Point mutations in a nanobody designed against YafQ

The target was the mRNA interferase YafQ from Bacteroidota.

Target sequence: MFEVVFTGTFKKDYKRCIKHRLGISALDELIKQLEKTGTVPRTNKPHLLSGNLSGYWECHVKPDWLLIWLKDETNKVITLVGTGTHFDLFR

Starting nanobody, numbered sequentially rather than by an antibody scheme: QLQLVESGGGLVQAGGSMRLSCAASGTIANWAVGWHRQAPGKQRELVAKILWDVPEYDDSVKGRFTISRDNTKNTVYLQMNSLKVEDTAVYYCAAARFAGSPPDYWGQGTQVTVSS

The two are predicted to dock like this:
């Protein structure tokens, strides 16, 4: 079990997902899996980011819909940092 | 384990108002909490829910019902105005981890009866 921390930026992104696209149940299931195991299914293509976001994880909720988190394995904490399209996250 | 206790139900005249409360045994700050209702012979239906500061309402209650939360009291409220006989039902508090998730926890229910 991991503790899930919701950042202010993530909450803003989540509200945007509700407002614009109601595929939110797919996102919710991934967050539940992160809480349970600290991982997401391989089909969601999880990977580590590089550069200024080195150490952050990213996966695909849907082909153009991303979820970004920081995992602290030692303390069993998942920090949700953002979700949305590539444009919304990296503009 | 989250326990939910509803209160505030009872008998009210059509056109009247009533406020339901749902007290949680622990923090609900990051939970989607709301009410479903079940009238006799009908399926349980969503009435309203709230996650953080984002409410959602069934079309049949928009403009008449208002959901709100007080995280310092771990309590969610449903203000019901302009009540109709069709609003007569058992109202159940429910909590889900997220807005798009099915409820994980249910209260015991409180009866709301609207008389004409």
């Amino acid at each position: 079990m991991f503790e899930v921390v919701f950042t202010g930026t993530f909450k803003k992104d989540y509200k945007r997902c509700i407002k614009h696209r109601l595929g939110i149940s797919a996102l919710d299931e991934l967050i539940k899996q992160l809480e349970k195991t600290g991982t997401v299914p391989r089909t969601n293509k999880p990977h580590l980011l590089s550069g200024n976001l080195s150490g952050y994880w990213e996966c695909h909720v849907k082909p153009d819909w991303l979820l970004i988190w920081l995992k602290d394995e030692t303390n069993k904490v998942i920090t949700l940092v953002g979700t949305g399209t590539h444009f919304d996250l990296f503009r | 384990q989250l326990q939910l206790v509803e209160s505030g139900g009872g008998l009210v005249q059509a056109g009247g108002s009533m406020r339901l409360s749902c007290a949680a045994s622990g923090t609900i700050a990051n939970w989607a909490v709301g009410w479903h209702r079940q009238a006799p012979g009908k399926q349980r239906e969503l009435v309203a829910k709230i996650l953080w500061d984002v409410p959602e309402y069934d079309d049949s209650v928009k403009g008449r019902f208002t959901i709100s939360r007080d995280n310092t009291k771990n309590t969610v409220y449903l203000q019901m105005n302009s009540l109709k006989v069709e609003d007569t039902a058992v109202y159940y508090c429910a909590a889900a981890r997220f807005a798009g998730s099915p409820p994980d926890y249910w209260g015991q229910g409180t009866q709301v009866t609207v008389s004409s």

All structures and binding changes described here were predicted by a computational model, and none was observed experimentally.

The first mutant carried R97K in the binder's CDR3, where the arginine had rested against target K32 and formed a salt bridge with target E35. Benchmarked against the starting design, it ranked lower for predicted binding and was dropped. The model could not place it with confidence. Since lysine kept the positive charge, arginine's longer reach or broad guanidinium group may have mattered.

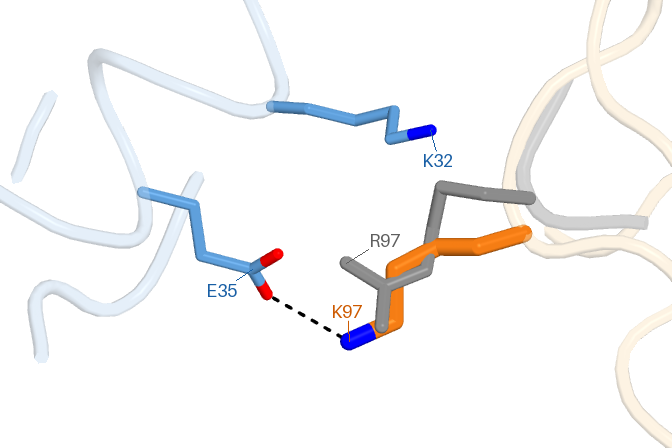
R97K beside target K32 and E35, with the old side chain in gray, the new one in orange and target residues in blue. Only one of the repeated predictions is pictured each time, with dashes for its possible hydrogen bonds; the discussion ignores those that don't recur across predictions.

A99S changed a CDR3 alanine that made a backbone hydrogen bond to target Y14. On evaluation, this binder was predicted to bind about as strongly as the running best, so alanine stayed. Serine preserved the backbone bond, and its hydroxyl apparently added nothing useful.

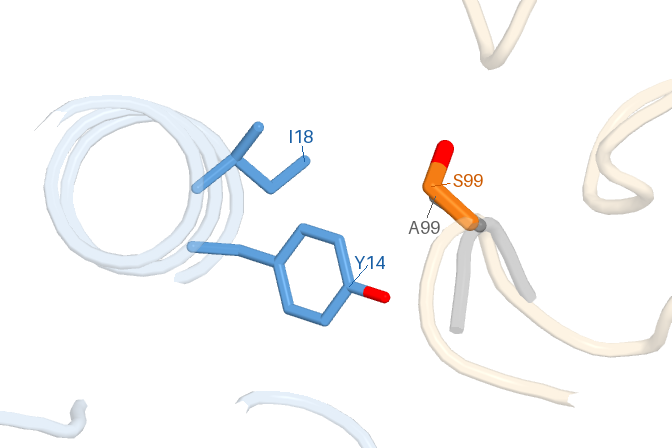
A99S with target Y14 and I18.

In CDR2, W52D replaced a tryptophan that lay against target F6, K11 and Y14. Per the model, the mutation probably lowered affinity, and it was not kept. No reliable pose emerged, but a small, charged aspartate would be a poor substitute for an indole covering two aromatic rings and a lysine.

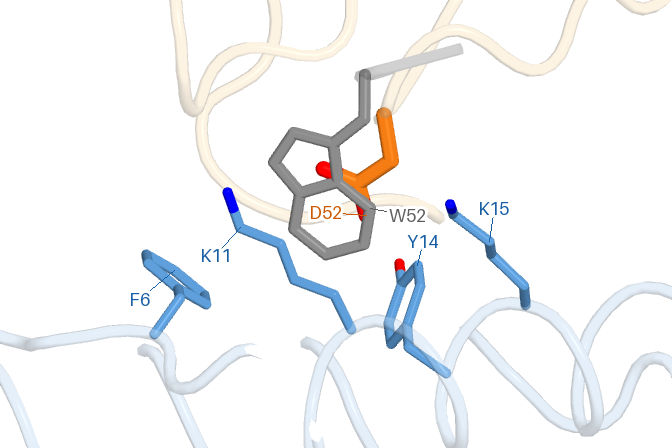
W52D, laid onto the earlier design's pose, with target F6, K11, Y14 and K15.

G100Y put a large ring on a CDR3 glycine whose backbone hydrogen-bonded to target D28. The mutation seemed to matter little for computed binding, and glycine was retained. Tyrosine reached target I18 and I24, but the bond to D28 was gone, so the hydrophobic gain may have been offset by the polar loss.

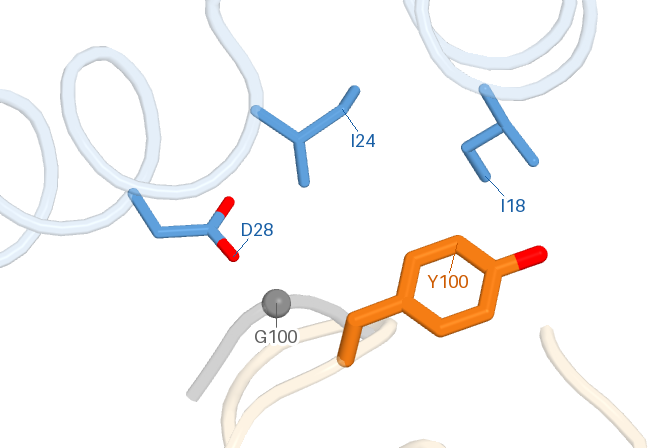
G100Y with target I18, I24 and D28.

N30V altered the CDR1 asparagine that touched target F6. Against the running best, the mutant ranked lower for predicted binding and was set aside. Its placement was uncertain, leaving no contacts to explain why a more hydrophobic residue did worse beside a phenylalanine.

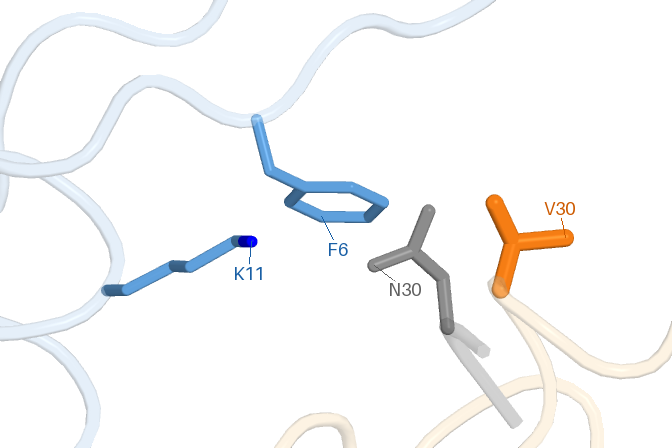
N30V with target F6 and K11.

D53L exchanged the CDR2 aspartate that formed a salt bridge with target K15. This binder was computed to bind more weakly than the running best, so aspartate stayed. The model gave no dependable structure, but leucine cannot pair with lysine's charge, and loss of that pairing was the likely cost.

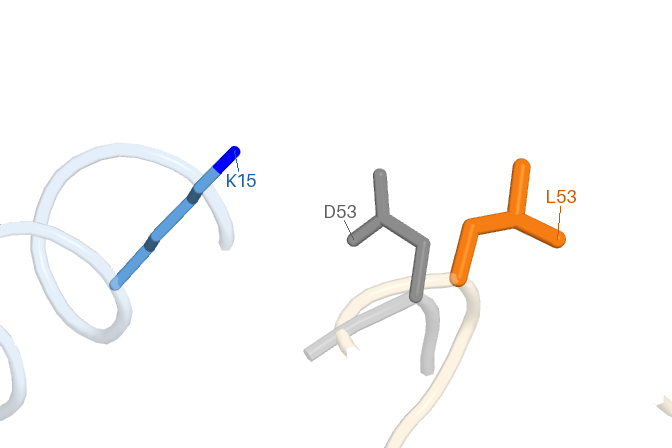
D53L with target K15.

Back in CDR3, S101R replaced a serine that hydrogen-bonded to target K32. According to the model, it probably reduced affinity, and it was discarded. The binding geometry was unresolved. A long, positive side chain may have been hard to accommodate next to K32, even with the target's acidic D28 and E29 nearby.

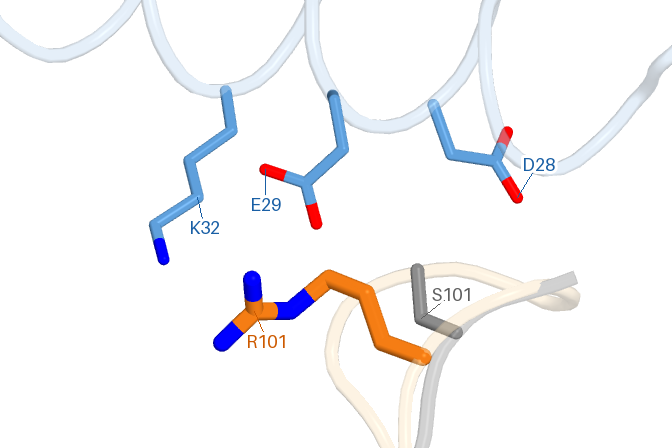
S101R with target D28, E29 and K32.

S101L replaced the same serine, the hydrogen-bond partner of target K32, with leucine. This seemed to help predicted binding, and the mutant became the running best. Leucine lay against D28, E29 and K32 on a target helix. Charged residues have nonpolar carbons beneath their tips, and covering these plausibly repaid the lost hydrogen bond with something to spare.

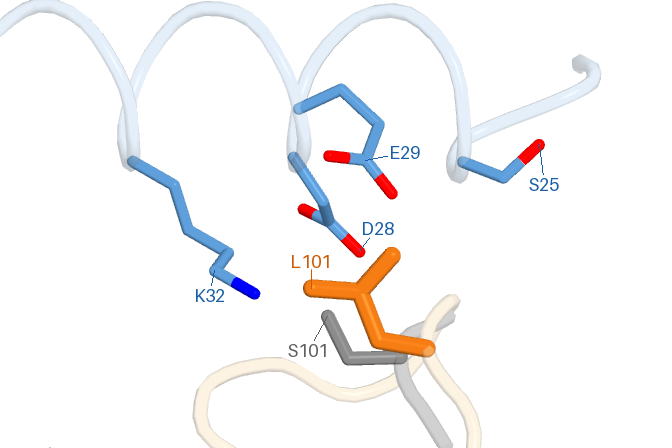
S101L with target S25, D28, E29 and K32.

L101F then substituted an aromatic ring for the leucine resting on target D28, E29 and K32. Compared with the running best, it ranked far lower for predicted binding, and leucine was kept. The mutant could not be positioned reliably. The site may have been unable to take a larger, rigid ring, however hydrophobic.

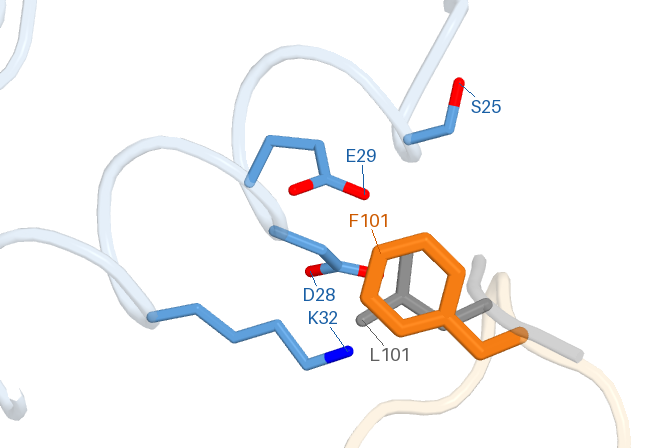
L101F with target S25, D28, E29 and K32.

A99L enlarged the CDR3 alanine, which in the running best both touched target Y14 and made a backbone hydrogen bond to it. This binder was predicted to bind far more strongly, and A99L was carried forward alongside S101L. Leucine kept both interactions with Y14 and extended to target I18, while binder G100 gained a backbone hydrogen bond to target S25. It probably covered a hydrophobic patch that alanine and serine were too short to span, and may also have settled the adjoining loop.

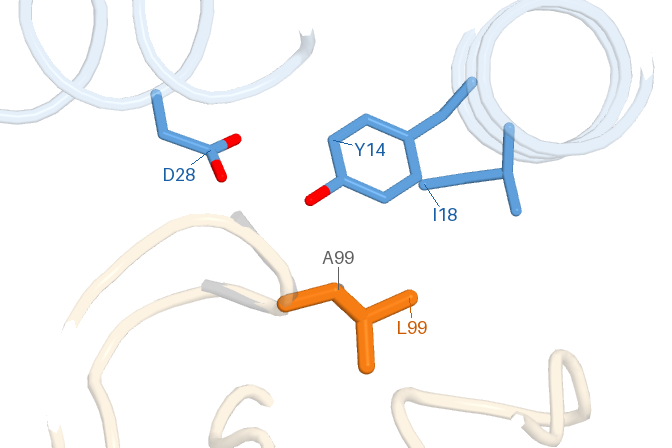
A99L with target Y14, I18 and D28.

F98G removed a CDR3 side chain that contacted target F6, D28, I31 and K32. Per the model, affinity probably changed little, and the running best stood. Glycine only grazed target Y14 and D28, but binder L99 gained a backbone hydrogen bond to D28, and binder D104 formed a salt bridge with target K32. These gains may have compensated for the missing ring.

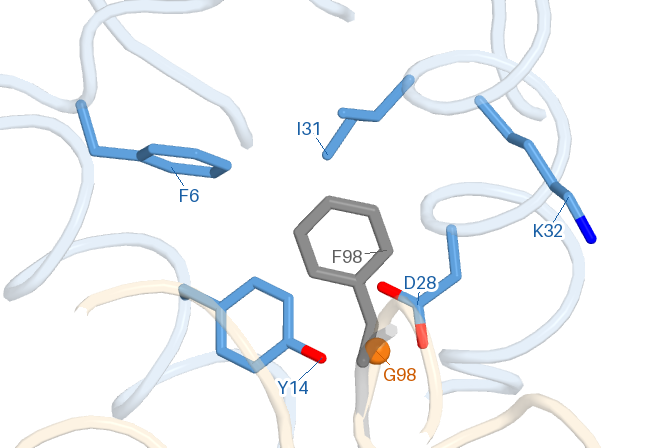
F98G with target F6, Y14, D28, I31 and K32.

F98N put a polar amide in place of that phenylalanine, amid target F6, D28, I31 and K32. It seemed to hurt modelled binding badly and was rejected. Asparagine touched and hydrogen-bonded to D28, binder R97 came to rest on target E35, and the bridge from binder D104 to target K32 appeared again. However, binder W52 lost a contact with target F10, and binder L99 lost target I18. The new polar interactions were probably poor compensation for hydrophobic packing lost both here and at neighboring sites.

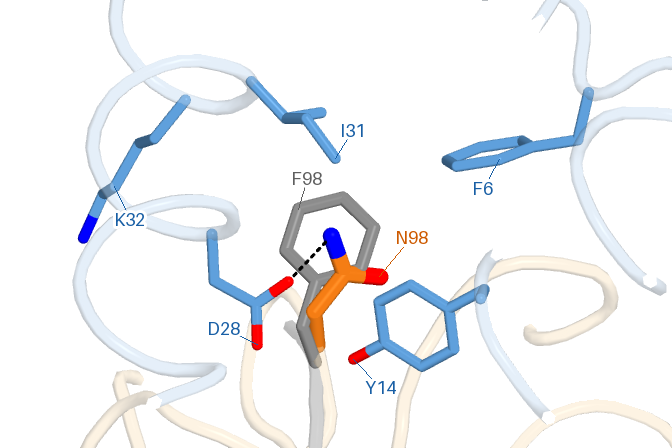
F98N with target F6, Y14, D28, I31 and K32.

N30V was tried again, now alongside A99L and S101L, with the binder's asparagine still against target F6. Benchmarked against the running best, it ranked far lower for predicted binding and was dropped. Once more there was no trustworthy pose to show why, but the changes in CDR3 had not made valine acceptable in CDR1.

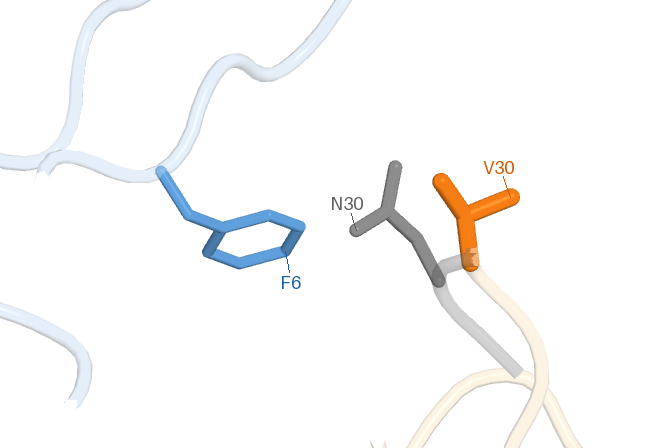
N30V with target F6.

F98L swapped the phenylalanine touching target F6, D28, I31 and K32 for a smaller hydrophobic residue. This binder was expected to bind more strongly than the running best and took its place. Leucine held on to F6, D28 and I31 but no longer touched K32, which formed a salt bridge with binder D104. Binder R97 also gained packing against target E35. The D104 bridge alone could not explain the result, since the glycine and asparagine mutants had it too. Leucine's likely advantage was that it allowed the bridge while preserving the hydrophobic contacts.

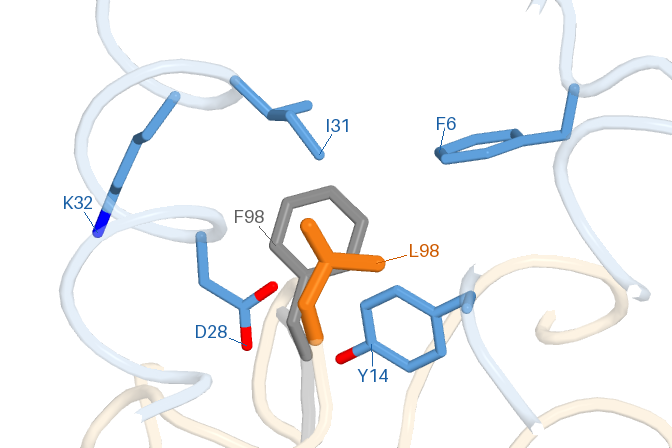
F98L with target F6, Y14, D28, I31 and K32.

R97K was repeated in this background, where the arginine lay against target F6 and E35 and formed a salt bridge with the latter. By the model's estimate it probably lowered affinity, so arginine stayed. Lysine kept the salt bridge but not the packing. Binder W52 also lost contact with target F10, and binder D104 lost its bridge to target K32. As before, arginine's shape appeared to contribute something beyond its charge.

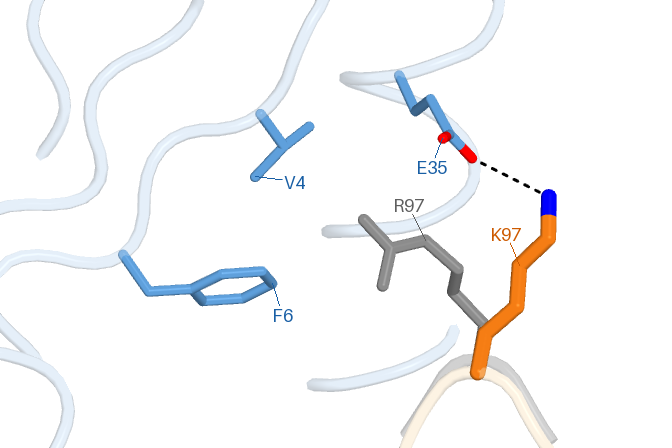
R97K with target V4, F6 and E35.

L101W placed an indole where the binder's leucine met target D28, E29 and K32. The mutation seemed to harm predicted binding severely and was not adopted. Tryptophan hydrogen-bonded to the backbone of D28 and lay against D28 and K32, but no longer touched E29. Binder R97 lost its packing against target E35, as did binder L99 against target Y14 and I18. The bulky ring probably displaced the rest of CDR3, a reading consistent with the results for phenylalanine and arginine here.

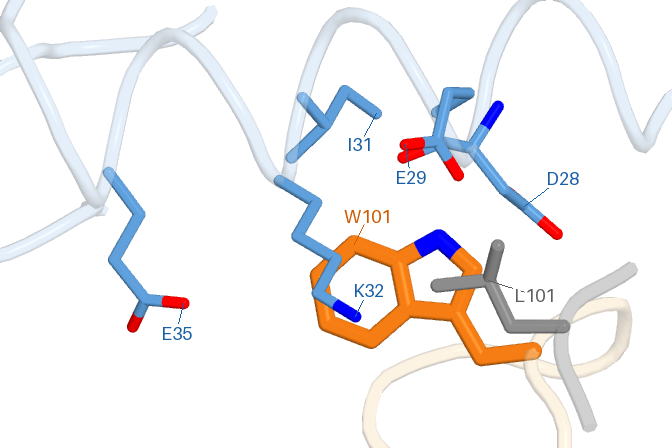
L101W with target D28, E29, I31, K32 and E35.

The best design overall combined F98L, A99L and S101L. It ranked far above the start for predicted binding, and its interface was modelled with confidence.

Final sequence: QLQLVESGGGLVQAGGSMRLSCAASGTIANWAVGWHRQAPGKQRELVAKILWDVPEYDDSVKGRFTISRDNTKNTVYLQMNSLKVEDTAVYYCAAARLLGLPPDYWGQGTQVTVSS

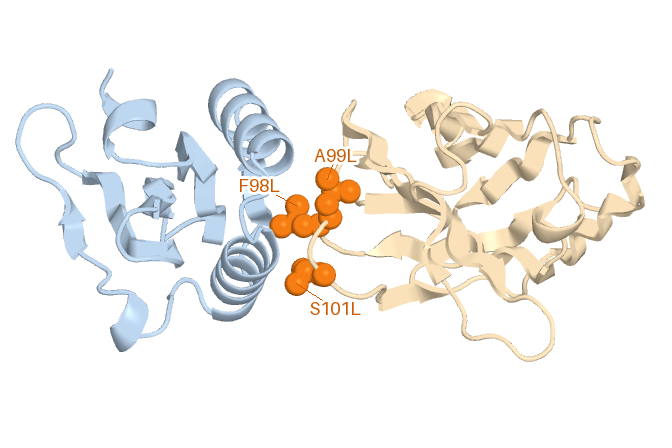
The whole final complex, with the target in pale blue, the binder in pale orange and the side chains changed by F98L, A99L and S101L as orange spheres.

For this target, the predictions favored medium-sized aliphatic side chains in CDR3: leucine at 98 against target F6, D28 and I31, at 99 against target Y14 and I18, and at 101 across target D28, E29 and K32. Between them, binder G100 made backbone hydrogen bonds to target S25 and D28, although tyrosine was tolerated there in the starting design. The predictions also favored keeping binder W52 against target F6, F10, K11 and Y14, binder N30 beside target F6, and the salt bridges from binder D53 to target K15 and binder R97 to target E35. Binder L51, V54 and D104 contacted target Y14, K15 and K32, respectively, but were never varied.

The choices the predictions disfavored were aromatic rings or arginine at binder position 101, asparagine at 98, lysine at 97, leucine at 53, aspartate at 52 and valine at 30. More generally, they argued against gaining a local hydrogen bond at the expense of hydrophobic packing elsewhere in the interface.